Minibinder variants against an Actinoplanes anti-sigma factor antagonist

Target, the anti-sigma factor antagonist from Actinoplanes: MSLQYRIERDASTVTVAPEGDVSLETVDVLREVLRSTVDAPNTDRIDVDMSGVTFLDSSGIGVLVAAQRAAAGRGISLMLREPTAMVRMVLQISNLEEILVRETVDD

Starting minibinder, 91 residues: MSDKDLTKEERELLKFIMDIHAPYIYYGDLPGMEEEEKEAQAEAYRNILERNPVLFALLFGRSPLLLKAAKKEGGKNFKKFVKLVERIKSN

Modelled complex:
Amino acid sequence: MSLQYRIERDASTVTVAPEGDVSLETVDVLREVLRSTVDAPNTDRIDVDMSGVTFLDSSGIGVLVAAQRAAAGRGISLMLREPTAMVRMVLQISNLEEILVRETVDD
Amino acid sequence: MSDKDLTKEERELLKFIMDIHAPYIYYGDLPGMEEEEKEAQAEAYRNILERNPVLFALLFGRSPLLLKAAKKEGGKNFKKFVKLVERIKSN
Repeated sequence: MSLQYRIERDASTVTVAPEGDVSLETVDVLREVLRSTVDAPNTDRIDVDMSGVTFLDSSGIGVLVAAQRAAAGRGISLMLREPTAMVRMVLQISNLEEILVRETVDD
Repeated sequence: MSDKDLTKEERELLKFIMDIHAPYIYYGDLPGMEEEEKEAQAEAYRNILERNPVLFALLFGRSPLLLKAAKKEGGKNFKKFVKLVERIKSN
């Protein structure tokens, strides 16, 4: 069970793109990259691209909620993009889809 | 498999599993987990159990760390839980 990620910055927007399973055994990787990204200077927006996430459990939800709250405390918008069907189902049942998931508007 | 397919006894078992093993998620020796993260995880598991106990069983049953904790504490109820997860996977 493994988790990797890519990070890309475009001006004040940072995109973190985890790939693989987000579970209790791998979630430390996600926690560290999100903490590092929230702490980085000159960041207004963090997009977490969930399109490569094949599994999400409540430990991953815990990390995502904590990161969103930490980002909000610094005035940073942290939102998820492109959840897979499995990830979306977990977020919906957990009452977090409306709080965490960003609708894509390409204007 | 929908949550309609679980018996009352099976639903009670999942609630028992959540109640007994939630402390290992929230207060156990899981390094690196922050308090706010534990609270969010607990709330997510509770919502999942209430709304889709089949999904709860599958998510809990996939985690080696949670299964190890449940085995340590679980006795008869752990064996029942393992059988329930196997039945859900086969349907």

The site centers on a target helix running from S58 to R69. It is flanked by target R31 and R35, a largely nonpolar patch around M89, I93 and S94, and loops carrying D21, L24, E25 and F55 to D57. The binder lays helix 2 along the central helix, while helices 3 and 4 reach the loops.

All structures and binding effects here are computed from modelled interfaces, not measured. Each variant is made from the current lead, initially the starting design, and its mutations are kept only where stated. Residues below are the binder's unless marked as the target's.

1. E34D and E37R change two glutamates: E34 pairs with target R35, while E37 pairs with target R31 and rests on target G62 and V63. With both in place, predicted engagement is far worse than for the current lead. No reliable pose emerges, but an arginine facing target R31 plausibly turns attraction into repulsion.

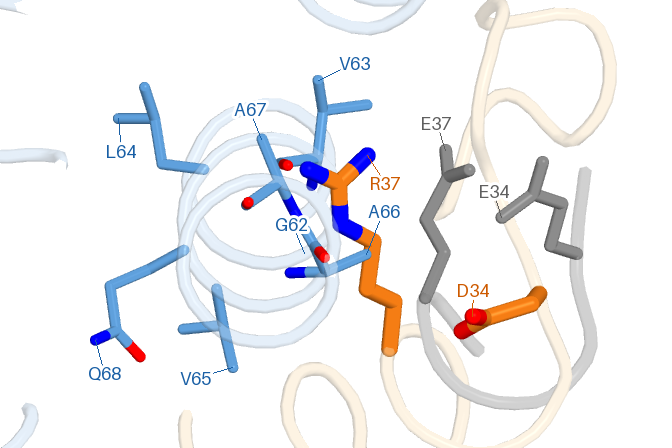
E37R and E34D laid onto the earlier pose near target G62 to Q68, with old side chains gray, new ones orange and target residues blue. Dashes in these pictures mark polar contacts in a single prediction; the text counts only contacts that most of the models share.

2. N47H and L55Q replace an asparagine hydrogen-bonded to the backbone of target S94 and a leucine grazing target M89, V90 and I93. The prediction is a loss in affinity. The new contacts are uncertain; glutamine may suit the nonpolar patch poorly, or histidine may be too bulky.

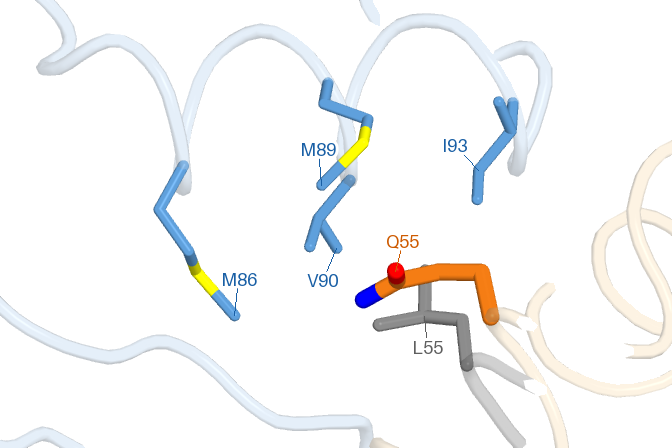
L55Q beside target M86, M89, V90 and I93.

3. Y45L and R62L remove a tyrosine lying against target S58 and an arginine that pairs with target D21 and leans on target F55. This variant is predicted to associate less readily than the current lead. Its pose is unresolved, though leucine cannot keep the salt bridge, which may explain the loss.

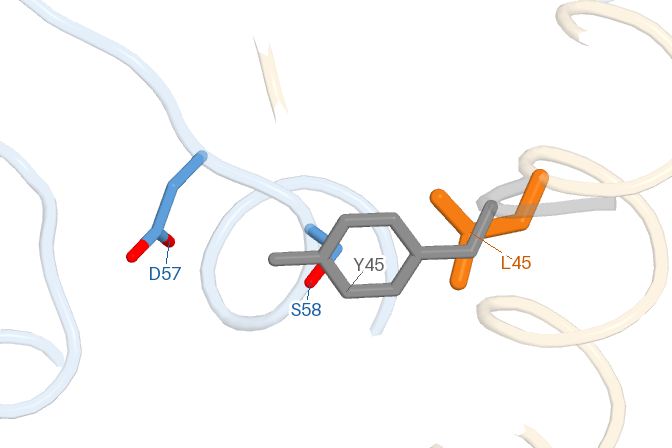
Y45L beside target D57 and S58.

4. R51P changes a helix 2 arginine that hydrogen-bonds to target N95 and the backbone of target I93. Upon mutation, the complex is expected to form far less readily. There is no dependable pose, but proline cannot donate those bonds and probably distorts the helix.

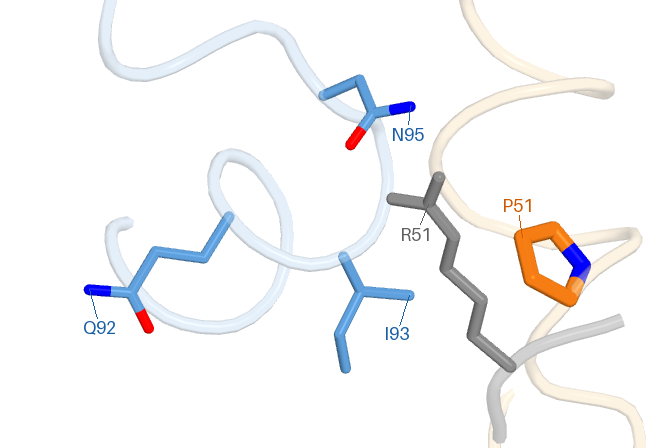
R51P laid onto the earlier pose near target Q92, I93 and N95.

5. N52S and L59Q alter a loop asparagine touching target I93 and a helix 3 leucine touching target F55. Relative to the current lead, they raise predicted affinity, and both are carried forward. S52 only grazes target I93, while Q59 contacts target F55 and D57 and hydrogen-bonds to the backbone of target L56. Elsewhere, the Y45 backbone gains a bond to target S58, while E34 loses its salt bridge and Q41 its bond to target S59. Satisfying a backbone group in the target loop may drive the gain, although neither mutation is tested alone.

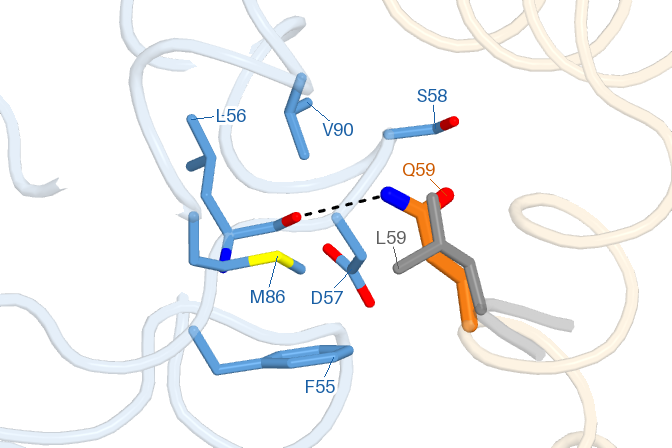
L59Q among target F55, L56, D57, S58, M86 and V90.

6. Y45A trims the helix 2 tyrosine, which presses on target S58 and bonds to it through the binder backbone. With alanine in place, the target is predicted to be engaged better, and this becomes the current lead. A45 scarcely reaches target S58, and no new contact explains the gain. Perhaps the ring crowds a spot where the helices approach closely.

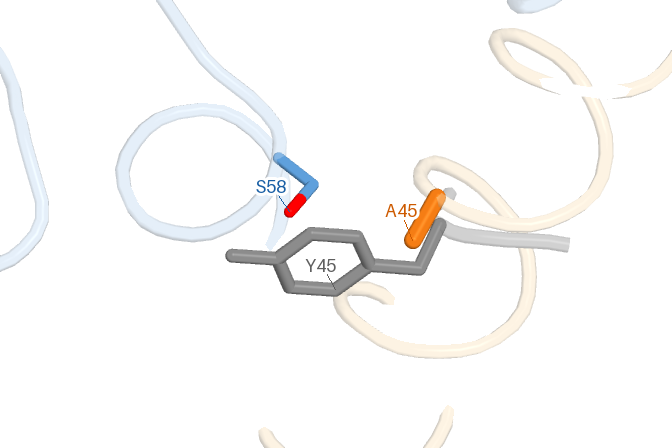
Y45A beside target S58.

7. E37L puts a nonpolar side chain in place of the glutamate that pairs with target R31 and covers target G62 and V63. The computed result is a large loss in affinity. Leucine still covers the latter two, but the salt bridge is gone, as is the one between E36 and target R69. This single mutation suggests that packing at position 37 cannot substitute for the charge.

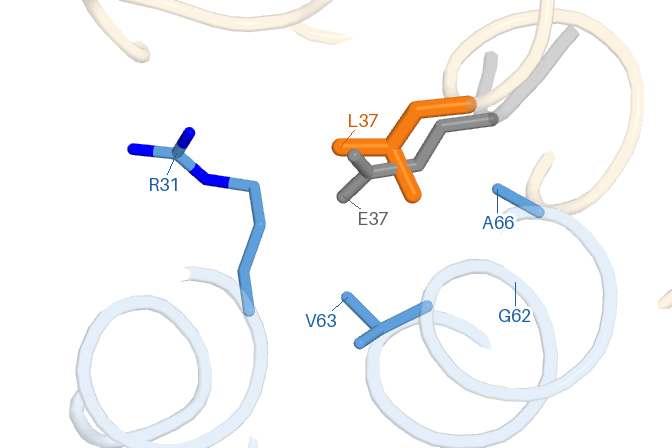
E37L among target R31, G62, V63 and A66.

8. A44L and L65D change an alanine set against target S58 and I61, and a helix 4 leucine that contacts target L24 and E25, with a backbone bond to the latter. The variant is predicted to associate far less readily than the current lead. It cannot be placed with confidence. Leucine may overfill a tight space, and aspartate may be repelled by target E25.

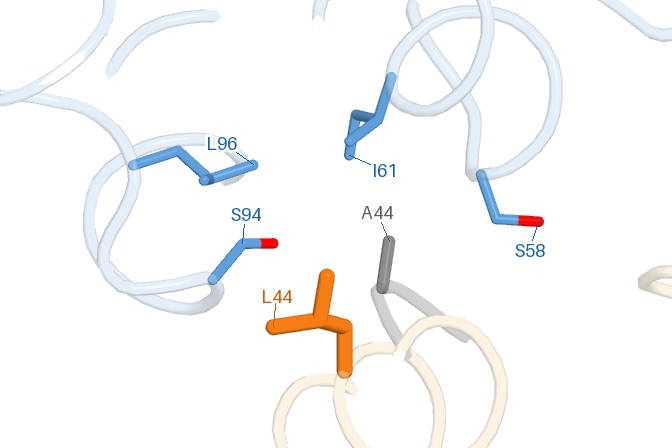
A44L among target S58, I61, S94 and L96.

9. R62L and L66M replace the arginine on target D21 and F55 and a leucine on target L24. Upon these mutations, the modelled complex forms far less readily. Neither new residue holds a stable contact, and S63, P64 and L65 lose interactions with target E25. This edge of the interface seems to loosen, plausibly for want of the salt bridge, though L66M may contribute.

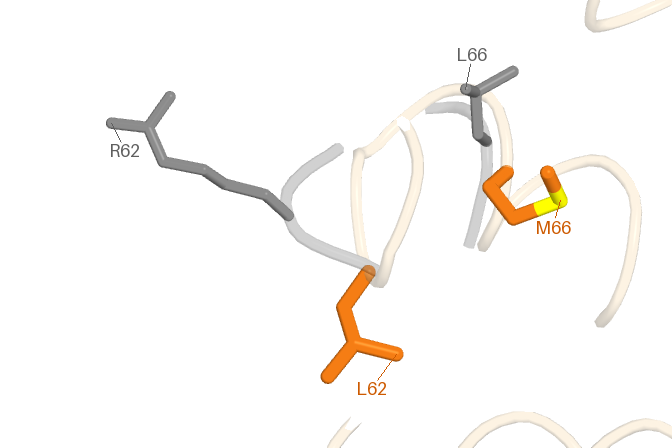
R62L and L66M, with the old binder laid onto the new pose and no target residue near enough to draw.

10. A42I and N47V change two helix 2 residues: A42 has no lasting target contact, and N47 now only brushes target I93, S94 and N95. Against the current lead, they raise predicted affinity greatly, and both are kept. V47 sits on target S94, while I42 still has no stable contact. I48 and S52 settle against target S94 and I93 respectively, and the G32 backbone bonds to target R31. Valine probably fits this patch more snugly, but an indirect effect of I42 cannot be excluded.

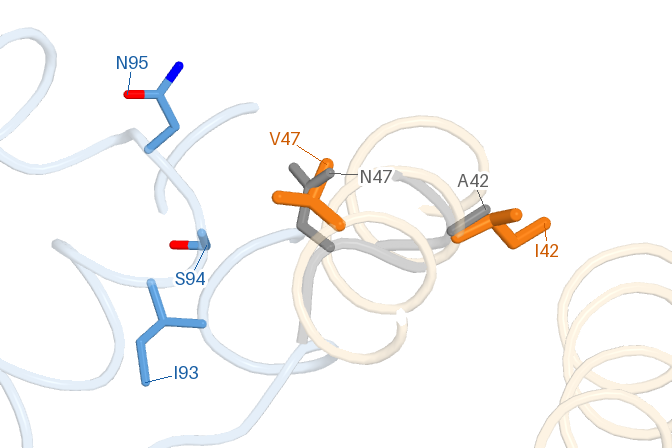
N47V and A42I with target I93, S94 and N95.

11. V47M lengthens the side chain resting on target S94. With methionine in place, predicted engagement is worse than for the current lead. M47 reaches both target S94 and N95, but I48, S52 and L55 lose their packing around target I93 and S94. The longer chain may hold its neighbors off the surface.

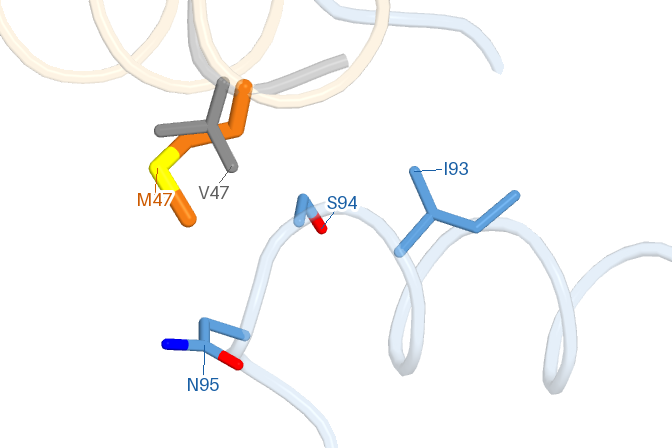
V47M beside target I93, S94 and N95.

12. E37F and R51S replace the partner of target R31 and the arginine lying on target I93 and N95. The expected result is a large drop in affinity. F37 covers target G62 and V63 without a salt bridge, and S51 keeps the bond to the target I93 backbone but not the packing. E36 also leaves target R69. The resemblance to E37L suggests that lost charge pairing is at least part of the cause.

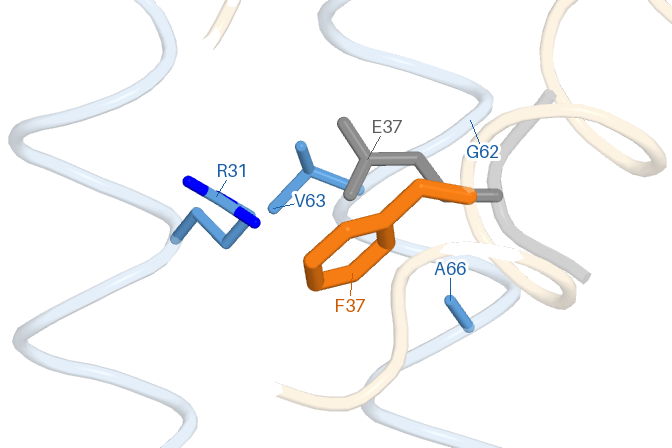
E37F among target R31, G62, V63 and A66.

13. E37V and A40G change the same glutamate and an alanine lying on target G62 and V65. This variant is predicted to associate far less readily than the current lead. V37 contacts target V63 and A66, G40 hardly meets target G62, and target R31 loses both its salt bridge and its bond to G32. Glycine may add to the cost by making helix 2 less stable.

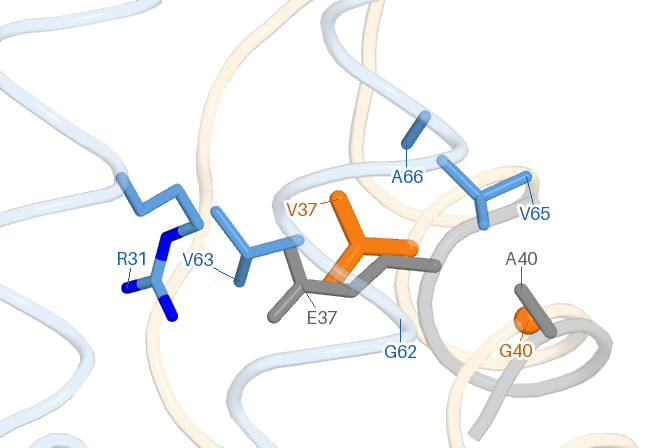
E37V and A40G among target R31, G62, V63, V65 and A66.

14. E37F and I48E replace the glutamate paired with target R31 and an isoleucine on target S94. Upon these changes, the complex is expected to form far less readily. No trustworthy pose is available. Phenylalanine cannot make the salt bridge, and a charge at position 48 is probably costly to bury.

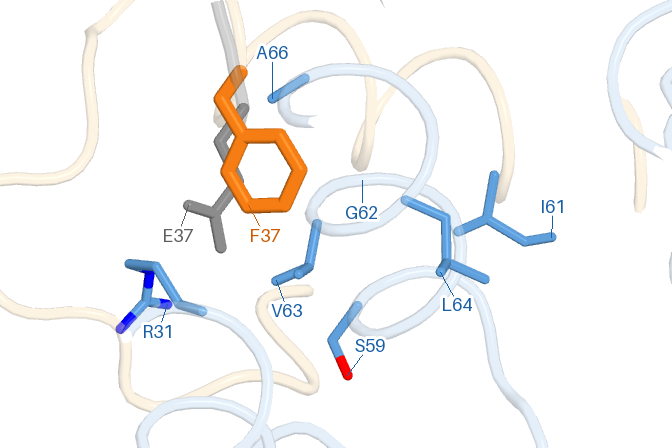
E37F laid onto the earlier pose near target R31, G62, V63 and A66.

15. E37R and R62K alter the salt-bridge partners of target R31 and D21 respectively. With the current lead as baseline, they lower predicted affinity sharply. The pose is uncertain, but since lysine keeps its position's charge, the reversal at 37 is the likelier cause.

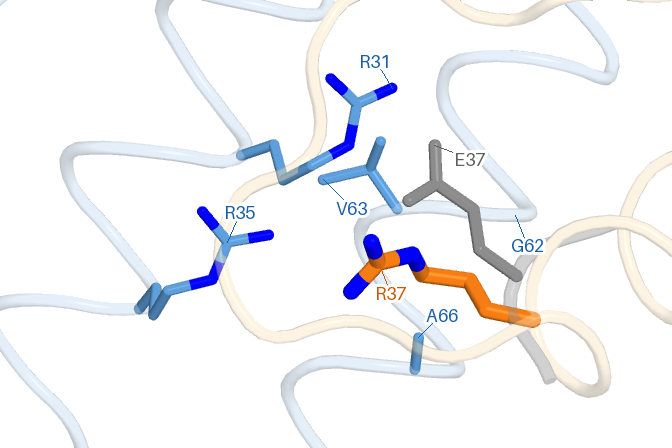
E37R laid onto the earlier pose near target R31, R35, G62, V63 and A66.

16. Y24A and V47A shrink a helix 1 tyrosine that skims target L24 and the valine on target S94. With both alanines in place, modelled engagement is far worse. A24 has no stable contact, A47 only grazes target I93 and S94, and I48, S52 and L55 lose their packing there. Alanine may be too small to seat this cluster, though losing the tyrosine could also disturb the binder's fold.

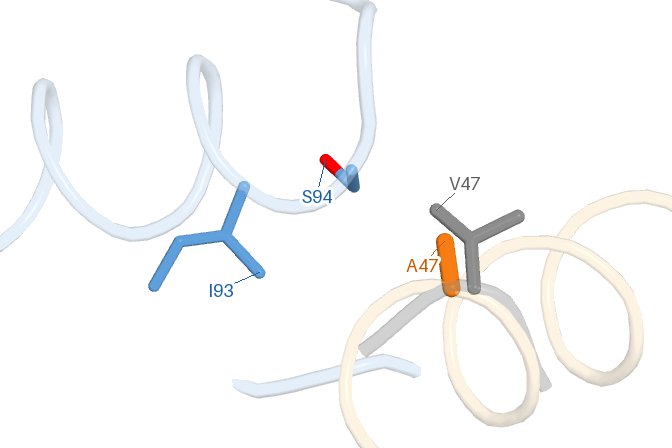
V47A beside target I93 and S94.

17. I25F and Q59F replace a helix 1 isoleucine on target L24 and the glutamine that touches target D57 and bonds to the target L56 backbone. The prediction is a loss in affinity. F25 still meets target L24, and F59 spreads over target F55, D57, M86 and V90. That extra packing apparently fails to repay the lost hydrogen bond, although E36 also loses its salt bridge and F25 may share the cost.

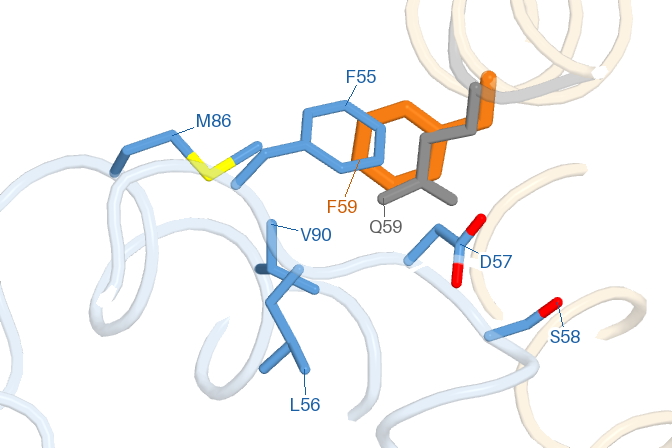
Q59F among target F55, L56, D57, S58, M86 and V90.

18. R51H and P64R change the arginine bonded to the target I93 backbone and a helix 4 proline resting on target E25. The variant is predicted to associate far less readily than the current lead. H51 scarcely reaches target I93 and N95, I48 and L55 lose nearby packing, and R64 bonds to target E25 through its own backbone. Histidine probably lacks the needed reach, and removing proline may loosen the start of helix 4.

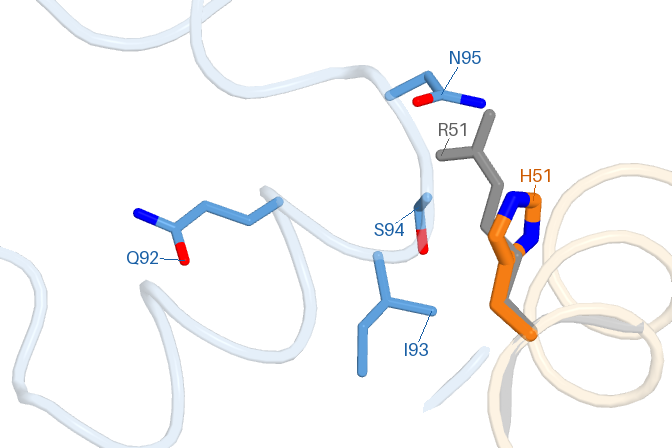
R51H beside target Q92, I93, S94 and N95.

19. R51K and R62K swap in lysines for the arginines on target I93 and N95 and on target D21 and F55. Upon these mutations, the modelled complex forms less readily. K62 keeps both partners and adds target M1, whereas K51 touches target I93 without the hydrogen bond. Contacts from G32, I48 and L55 also lapse. Position 51 looks the likelier source, suggesting that positive charge alone is insufficient there.

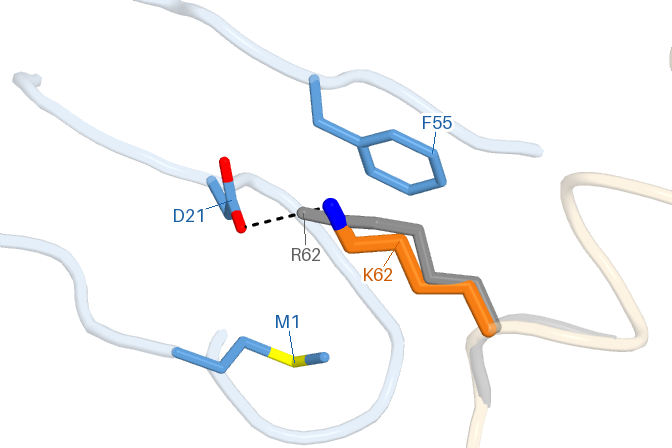
R62K beside target M1, D21 and F55.

The best design overall is variant 10, which carries A42I, Y45A, N47V, N52S and L59Q and is predicted to bind far better than the start, with a confidently modelled interface.

Final sequence: MSDKDLTKEERELLKFIMDIHAPYIYYGDLPGMEEEEKEAQIEAARVILERSPVLFALQFGRSPLLLKAAKKEGGKNFKKFVKLVERIKSN

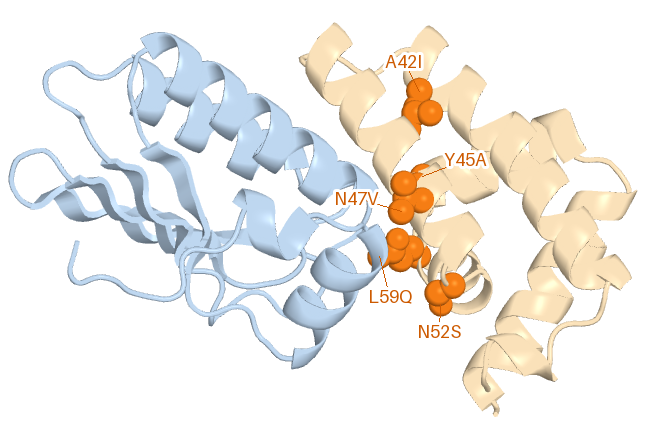
The whole final complex, with the target pale blue, the binder pale orange and side chains that differ from the start as orange spheres.

The predictions favor a binder with charged anchors on either side of the central helix: glutamate at 37 for target R31, and a positive residue at 62, arginine in the best design, for target D21. They also favor side chains that hydrogen-bond to the target's backbone, namely arginine at 51 for target I93 and glutamine at 59 for target L56. Along the central helix, the best design keeps alanines at 40, 44 and 45, though only 45 is tested alone. Around target I93 and S94 it uses a compact valine at 47, supported by nonpolar I48 and L55, while I25, L65 and L66 cover target L24.

The predictions argue against nonpolar or positive residues at 37, tyrosine at 45, methionine at 47 and proline at 51. Paired mutations also caution, less directly, against leucine at 44 or 62, alanine at 47, and acidic residues at 48 or 65. A larger side chain that touches more of the target is not favored when it costs a hydrogen bond or its neighbors' packing.